The target is an XRE-family helix-turn-helix transcriptional regulator from Staphylococcaceae: MESFSNSKLKSNLSIILYHFRIEYNLTRKAMASILSISLNALTSIENGKSTPTLETLYKYALNFDTTISKIIERAENYE

The starting binder is a nanobody, numbered sequentially rather than by an antibody scheme: QVQLVESGGGLVQPGGRLRLSCAASGFTGDIGLTQWYRQSPGTERELVAAIASKSPYEDYGDSVKGRFTISRDNAKTTVYLEMNSLKPEDTATYYCSAVGGFRRYWGRGTQVTVSS

The two are predicted to dock like this:
């Protein structure tokens, strides 16, 4: 069950959130504006350089009709 | 069941005005982002406008800037596209789209025809 590493989760989150933005047909600038985070912060998250905070994940959930648990579930199950 | 239903299309003369509506149901919680797309036969769907419900974000395709306005009602269950100064080039099927649970949903579309 817990064969999933922290670095794997971080990488999967970056991929899931990148594809989420592409699915919406949004630029990074537009997504950063919607989430009320800096462009640098979004870029770092999507490039896998930083782990999104719980507050940042909440902003995704709030703005895009999902939940933090569903985002994490998707990242944990990403292949 | 997630549903998006467009309405308000029709036939208008060049320079005319139409207001499209997109009514959403079946989403858990608020819709976060709604987009209008349009498509003419033989072309790809084109983004027309977008509006967020939880931030002041809105945006428009270059070809409609200054002529179209996207807006949301007070209950945020319906999104509108106000189309002014309509041109024959605006003739298309207009679709609303929204995302929930990492899936994109589409309405059936409403036809807008601008013809003299």
């Amino acid at each position: 069950m817990e064969s999933f590493s922290n670095s794997k989760l971080k990488s999967n989150l970056s991929i899931i959130l990148y594809h989420f933005r592409i699915e919406y047909n949004l630029t990074r600038k537009a997504m950063a504006s919607i989430l009320s985070i800096s462009l640098n912060a979004l870029t770092s998250i999507e490039n896998g350089k930083s782990t999104p905070t719980l507050e940042t994940l909440y902003k995704y959930a709030l703005n895009f009709d999902t939940t933090i648990s569903k985002i994490i579930e998707r990242a944990e199950n990403y292949e | 069941q997630v549903q998006l239903v467009e309405s308000g299309g029709g036939l208008v003369q060049p320079g005319g005005r139409l207001r499209l509506s997109c009514a959403a149901s079946g989403f858990t919680g608020d819709i976060g982002l709604t987009q209008w797309y349009r498509q003419s036969p033989g072309t790809e769907r084109e983004l027309v406008a977008a509006i967020a419900s939880k931030s002041p974000y809105e945006d428009y395709g270059d070809s409609v800037k200054g002529r179209f306005t996207i807006s949301r009602d007070n209950a945020k269950t319906t999104v509108y596209l106000e189309m002014n100064s309509l041109k024959p080039e605006d003739t298309a099927t207009y679709y609303c789209s929204a995302v929930g649970g990492f899936r994109r949903y589409w309405g059936r579309g409403t036809q807008v025809t601008v013809s003299s």

The site spans several target helices and their connecting loops. The binder's CDR1 meets target Y24, L26 and F64, while CDR2 covers L26, A30, I34, L62 and N63. CDR3 reaches target E23, Y24 and D65, and sets its F102 among F20, T66, I71 and R74.

All structures, and all verdicts on whether binding rises, falls or holds, are computed rather than measured. Every replacement is made in the binder, on the best design so far, called the template.

## Variant 1: F27H, Y57E, F102E

After F27H, Y57E and F102E, the interface is plausibly less stable. The variant cannot be placed reliably on the target, so its contacts are unknown. In the template, F27 only grazes target D65, but Y57 covers target L26, A30 and I34, and F102 lies by F20 and I71. Burying carboxylates against these nonpolar surfaces is probably costly.

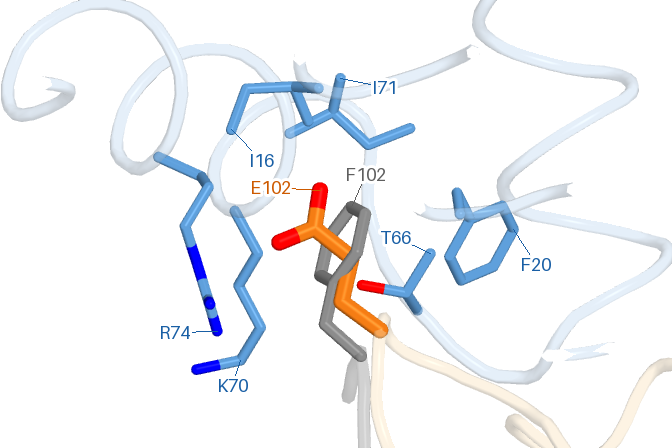
F102E near target F20, I71 and R74, overlaid on the earlier design's pose, with the old side chain gray, the new one orange and target residues blue. Dashes in these pictures mark polar contacts in a single prediction; the text follows the consensus of the predictions, so the two can differ.

## Variant 2: Q35Y, V99F

With Q35Y and V99F, binding is expected to decrease relative to the template. No dependable pose emerges. Both positions face target Y24: Q35 in CDR1 hydrogen-bonds to its backbone, and V99 in CDR3 rests against it. Two new rings may crowd this spot, or the glutamine's bond may be missed.

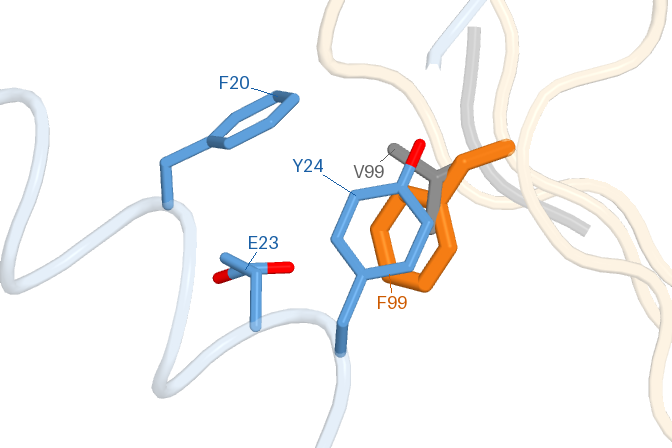
V99F beside target F20, E23 and Y24.

## Variant 3: G32D, L33P, K54Y

Checked in silico, G32D with L33P and K54Y looks like a downgrade, and its placement is uncertain. In the template, G32 skims target N63, K54 leans on L62 and N63, and L33 nestles among Y24, L26 and F64. Proline shortens that hydrophobic reach and removes a backbone NH, making it a reasonable suspect.

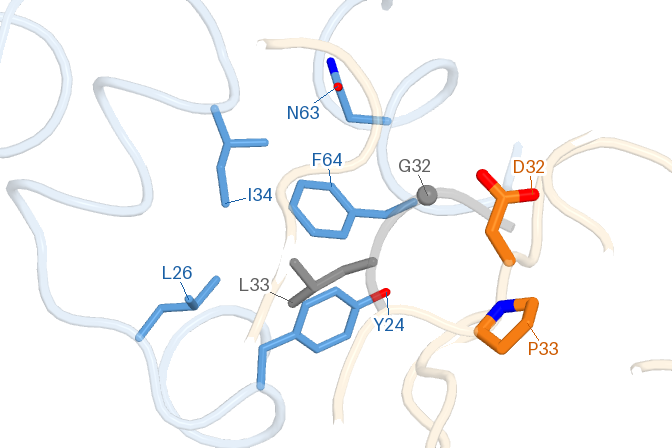
L33P and G32D, overlaid on the earlier design's pose, near target Y24, L26, N63 and F64.

## Variant 4: V99F, G100R

Compared with the template, the V99F and G100R variant ranks higher for predicted binding. F99 keeps the valine's contact with target Y24 and extends to E23, while framework Y37 gains a hydrogen bond to target N25. R100, like the glycine, hardly meets target F64 and D65, so its contribution is unclear. Since phenylalanine fits here, Q35Y becomes the likelier problem in variant 2. Both replacements enter the template.

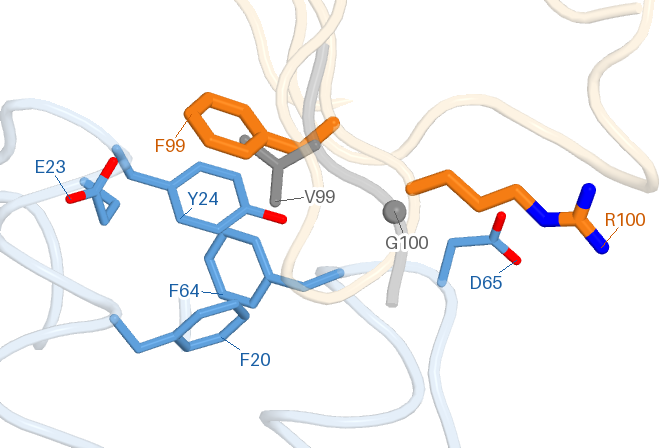
V99F and G100R with target E23, Y24, F64 and D65.

## Variant 5: T28Y, F99R

The binder bearing T28Y and F99R is predicted to engage the target far less tightly than the template. It finds no convincing pose. T28 in CDR1 is only marginally near target D65, whereas F99 sits against E23 and Y24. Arginine may suit that aromatic neighbor poorly, though the added bulk at position 28 could also matter.

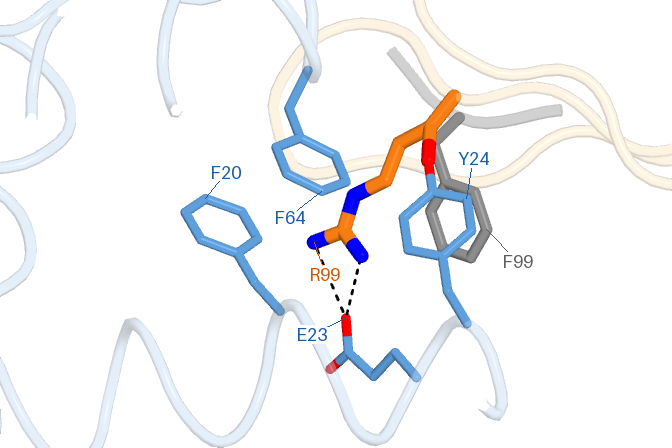
F99R near target F20, E23, Y24 and F64.

## Variant 6: T28D, L33E

Once T28D and L33E are introduced, the nanobody is expected to be a much weaker binder. Its position on the target is unresolved, but the template suggests two liabilities. D28 would bring negative charge toward target D65, and E33 would put a carboxylate where leucine meets target Y24, L26 and F64.

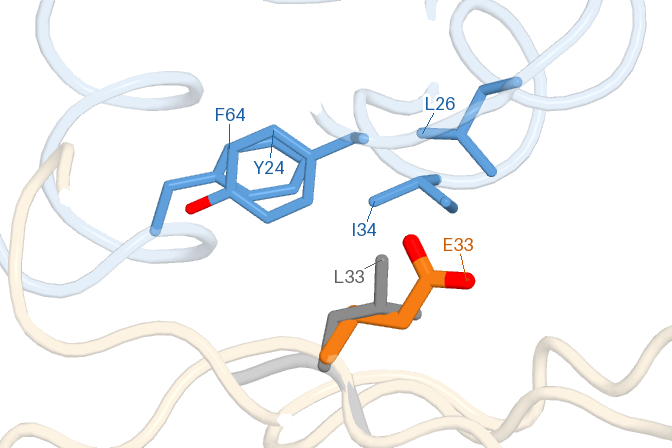
L33E, overlaid on the earlier design's pose, among target Y24, L26, I34 and F64.

## Variant 7: G29N

The interface after G29N is plausibly more stable. The glycine has no lasting target contact, whereas asparagine hydrogen-bonds to target D65 through both backbone and side chain. Its CDR1 neighbors join in: F27 rests on D65, the T28 backbone bonds to it, and L33 pairs backbone to backbone with target N63. A neutral hydrogen-bond donor seems to suit this acidic loop residue, and G29N is carried forward.

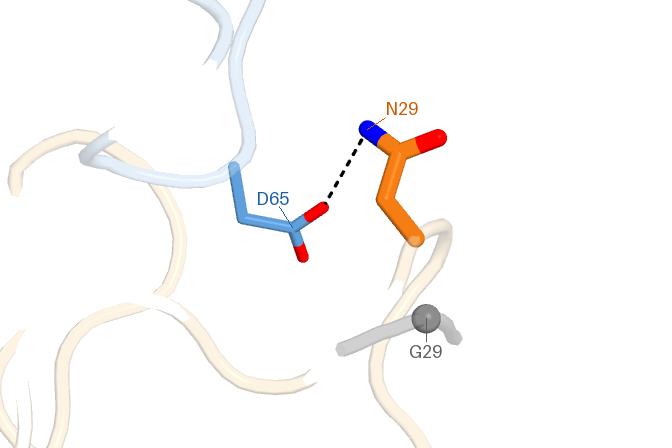
G29N beside target D65.

## Variant 8: K54Y, R104K

With K54Y and R104K, binding is expected to stay about level with the template. Y54 lies against target L62 and N63 as lysine does, while K104 loses the arginine's hydrogen bond to the target E23 backbone. New contacts, from L33 to target I34 and from F99 to target F64, may compensate. K54Y now seems an unlikely culprit in variant 3, but the template is unchanged.

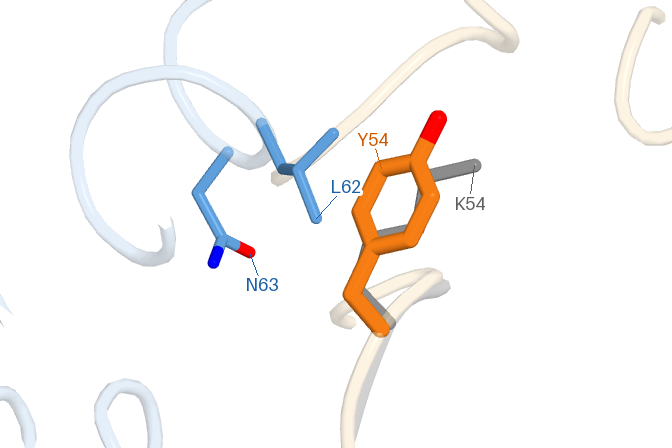
K54Y with target L62 and N63.

## Variant 9: F99I, F102D

In silico, F99I with F102D looks like a large downgrade. I99 retains target Y24 but gives up E23. D102 forms a salt bridge with target R74, yet abandons the ring's contacts with F20 and I71, and L33 loses its backbone bond to target N63. The ion pair appears to be a poor trade for hydrophobic burial, although F99I may share the cost.

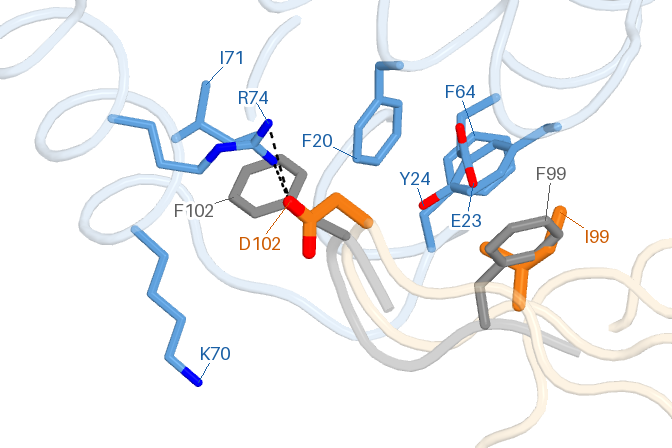
F102D and F99I with target F20, Y24, I71 and R74.

## Variant 10: Q35W, S55Q

Against the template, the Q35W and S55Q variant ranks far lower for predicted binding. No trustworthy complex results. Both original residues bond to the target's backbone, Q35 at Y24 and S55, in CDR2, at I34. Such bonds need precise geometry, which larger side chains probably upset.

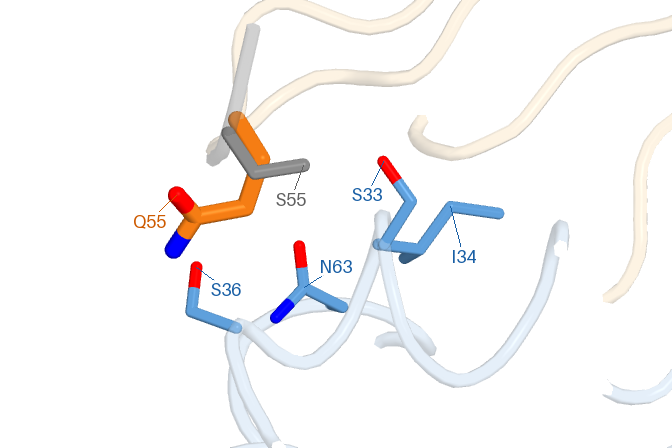
S55Q near target S33, I34, S36 and N63.

## Variant 11: Y57L, F102W

The binder carrying Y57L and F102W is modelled as holding the target much less tightly, with no settled pose. Both positions stay hydrophobic, so shape may be the issue. Leucine may not span target A30 and I34 as tyrosine does, and tryptophan may be too big for the space among target F20, I71 and R74.

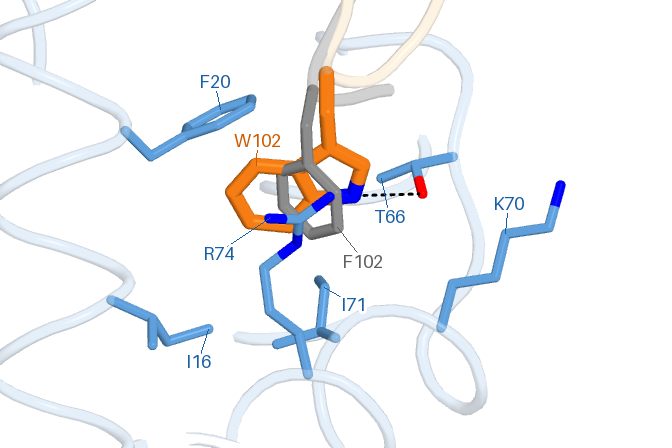
F102W among target F20, T66, K70, I71 and R74.

## Variant 12: S55L

With S55L alone, the nanobody becomes a far weaker binder in the prediction, and cannot be positioned with confidence. Serine both touches target I34 and hydrogen-bonds to its backbone. Leucine lacks the hydroxyl and needs more room. Together with variant 10, this suggests that position 55 needs to be small and polar.

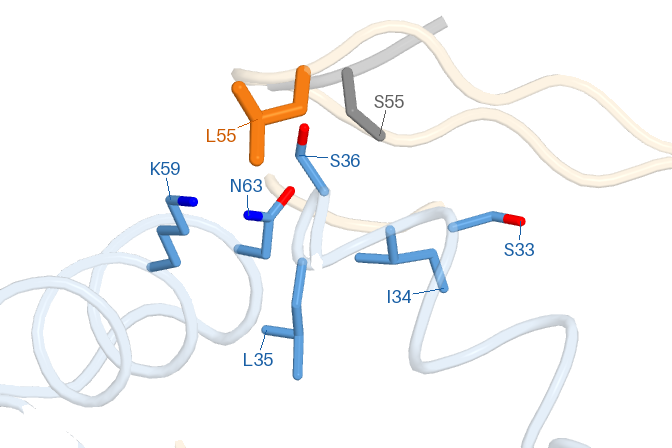
S55L near target S33, I34, L35 and S36.

## Variant 13: Y57S

After Y57S, the interface is plausibly much less stable. Serine still reaches target I34 but no longer A30. Elsewhere, L33 loses target L26, K54 loses N63 and S55 loses its snug fit against I34; new contacts from L33 and S53 to target N63 do not make up for it. The tyrosine ring seems both to cover this helix and to support the contacts around it.

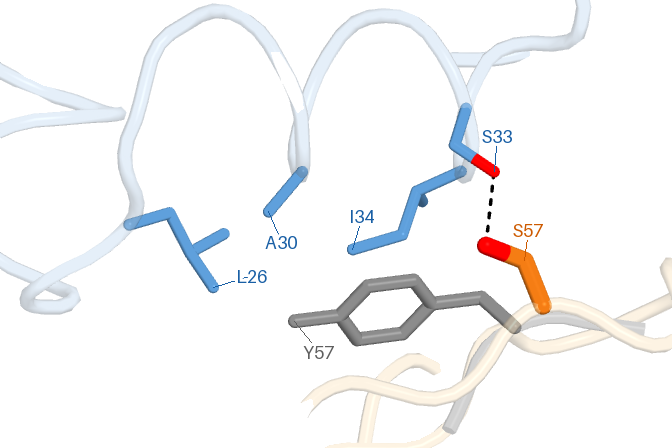
Y57S with target L26, A30, S33 and I34.

## Variant 14: T28S, G101A, F102E

With T28S, G101A and F102E, binding is expected to fall sharply. E102 bonds to target T66 and forms a salt bridge with R74, but loses I71. A101 keeps backbone bonds to target D65 while dropping the glycine's bonds to Y24 and F64. S28 bonds to target D65 through its side chain instead of its backbone, and F27 and N29 let go of D65. The losses are spread too widely to blame one replacement.

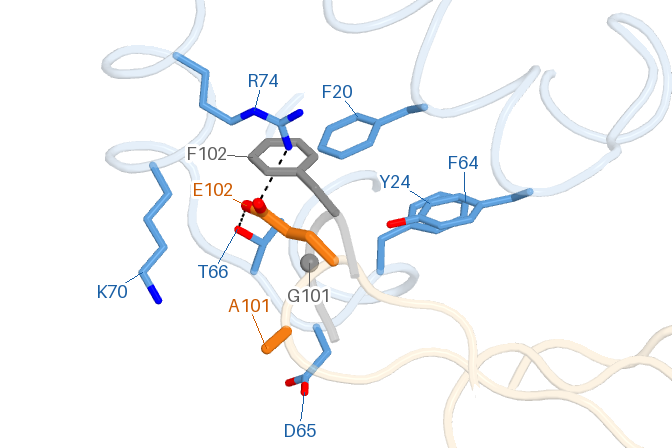
F102E and G101A with target F20, D65, T66 and R74.

## Variant 15: F99P, G101D

Checked computationally, F99P with G101D looks like an upgrade. P99 keeps target Y24 and trades E23 for F64. D101 loses the glycine's bond to target Y24, but preserves backbone pairing with F64 and D65 and adds a hydrogen bond to T66 and a salt bridge with K70. This acid finds partners without displacing a hydrophobic side chain, and proline may stiffen CDR3. Their shares cannot be separated, and both join the template.

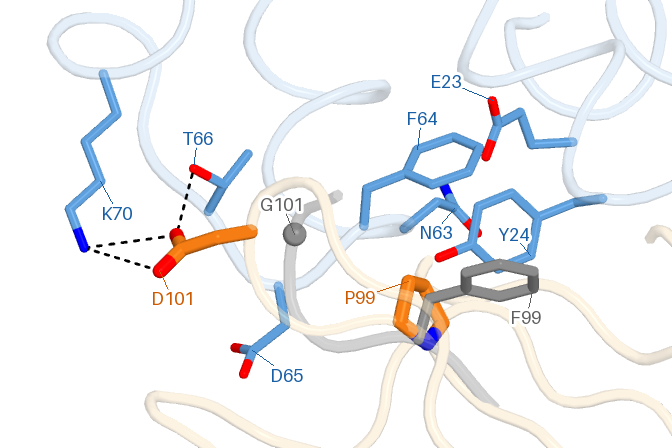
G101D and F99P with target Y24, F64, D65, T66 and K70.

## Variant 16: A52L, D101E

Set against the template, the A52L and D101E variant ranks much lower for predicted binding. E101 still engages target T66 and K70 but loses backbone pairing with F64. In CDR2, L52 adds target N63 to the alanine's I34 contact, while L33 and S53 lose contacts with N63 and S55 fits less closely on I34. Either longer side chain may push its loop out of place, outweighing a new salt bridge from R104 to target E23.

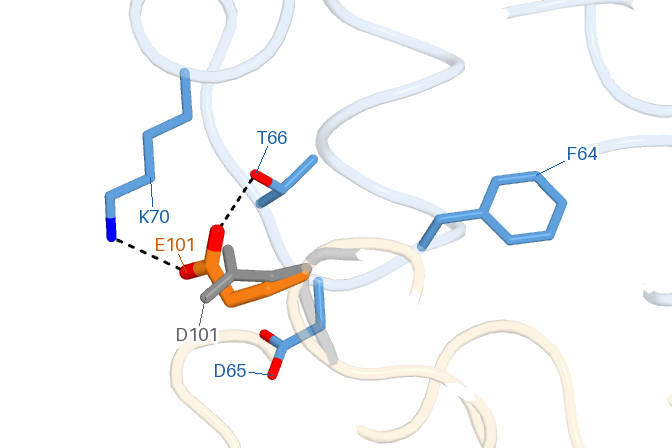
D101E with target F64, D65, T66 and K70.

## Variant 17: G32W, S53I

The binder bearing G32W and S53I is expected to engage the target less tightly than the template. Despite its size, W32 only brushes target L62, N63 and D65, and I53 loses the serine's backbone hydrogen bond to N63. The extra hydrophobic bulk apparently finds little to bury against.

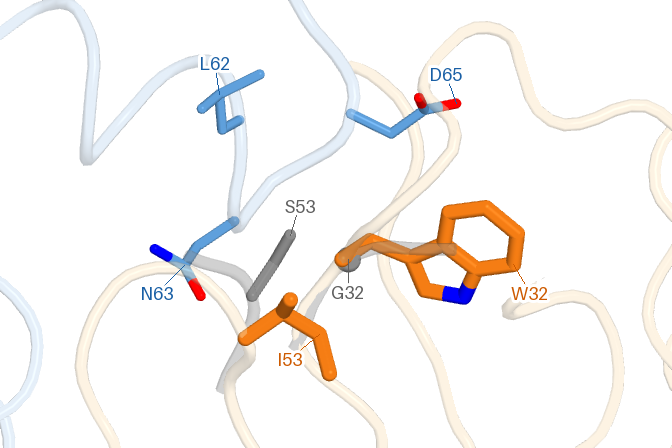
S53I and G32W near target L62, N63 and D65.

## Variant 18: G32R, S53P, K54A

Once G32R, S53P and K54A are introduced, the nanobody is predicted to be a tighter binder. P53 and A54 largely withdraw from target N63 and L62, while CDR1 gains contacts. R32 lies against target D65, T28 adds a side-chain bond to it, N29 bonds to the L62 backbone and I31 meets L62. Positive charge near D65 may help, though no salt bridge is seen. P53 also gives up the N63 bond, so that loss alone probably does not explain variant 17. All three replacements are kept.

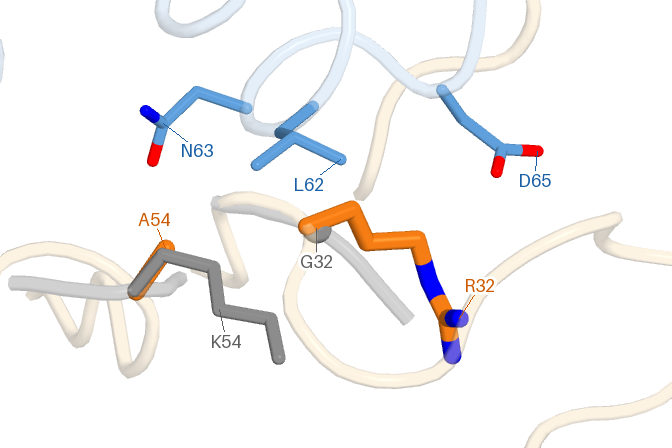
G32R and K54A with target L62, N63 and D65.

## Variant 19: S97M, A98W

The interface after S97M and A98W is plausibly less stable. At the base of CDR3, M97 reaches target Y24 more fully than serine, and R104 gains a salt bridge with target E23, but W98 makes no persistent contact. F27, T28 and N29 each lose an interaction with target D65 or L62, suggesting that the added bulk disturbs CDR1. The template stands.

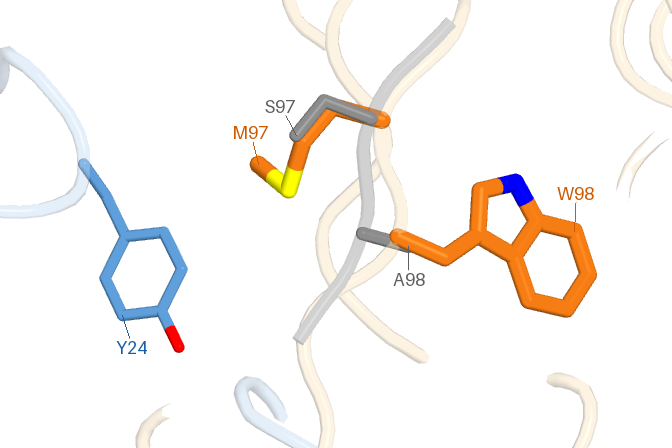
S97M and A98W near target Y24.

## What the target wants

The best design is variant 18, predicted to bind far better than the start through a confidently modelled interface. It differs from the start by G29N, G32R, S53P, K54A, V99P, G100R and G101D: QVQLVESGGGLVQPGGRLRLSCAASGFTNDIRLTQWYRQSPGTERELVAAIAPASPYEDYGDSVKGRFTISRDNAKTTVYLEMNSLKPEDTATYYCSAPRDFRRYWGRGTQVTVSS

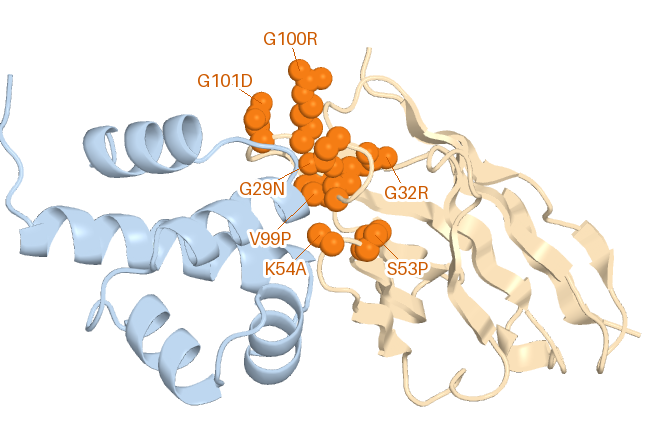
The final complex, with the target pale blue, the binder pale orange and side chains that differ from the start as orange spheres.

The predictions favor hydrophobic residues of the right shape on three patches: binder F102 against target F20 and I71, L33 and P99 against target Y24 and F64, and Y57 across target A30, S33 and I34. Around them, they favor precise polar contacts. Binder Q35 and S55 bond to the target backbone at Y24 and I34, T28 and N29 offer hydrogen bonds to target D65 with R32 alongside, and D101 pairs with the target F64–D65 backbone while reaching T66 and K70. Position 54 appears comparatively tolerant.

The clearest things to avoid, because they were tested alone, are leucine at binder position 55 and serine at 57. Combined replacements also argue against acids at 33, 57 or 102, against lengthening D101, and against added bulk at 35, 52 or 98. Above all, the models favor adding polar contacts while leaving the hydrophobic patches covered, and a new salt bridge is no guarantee of a gain.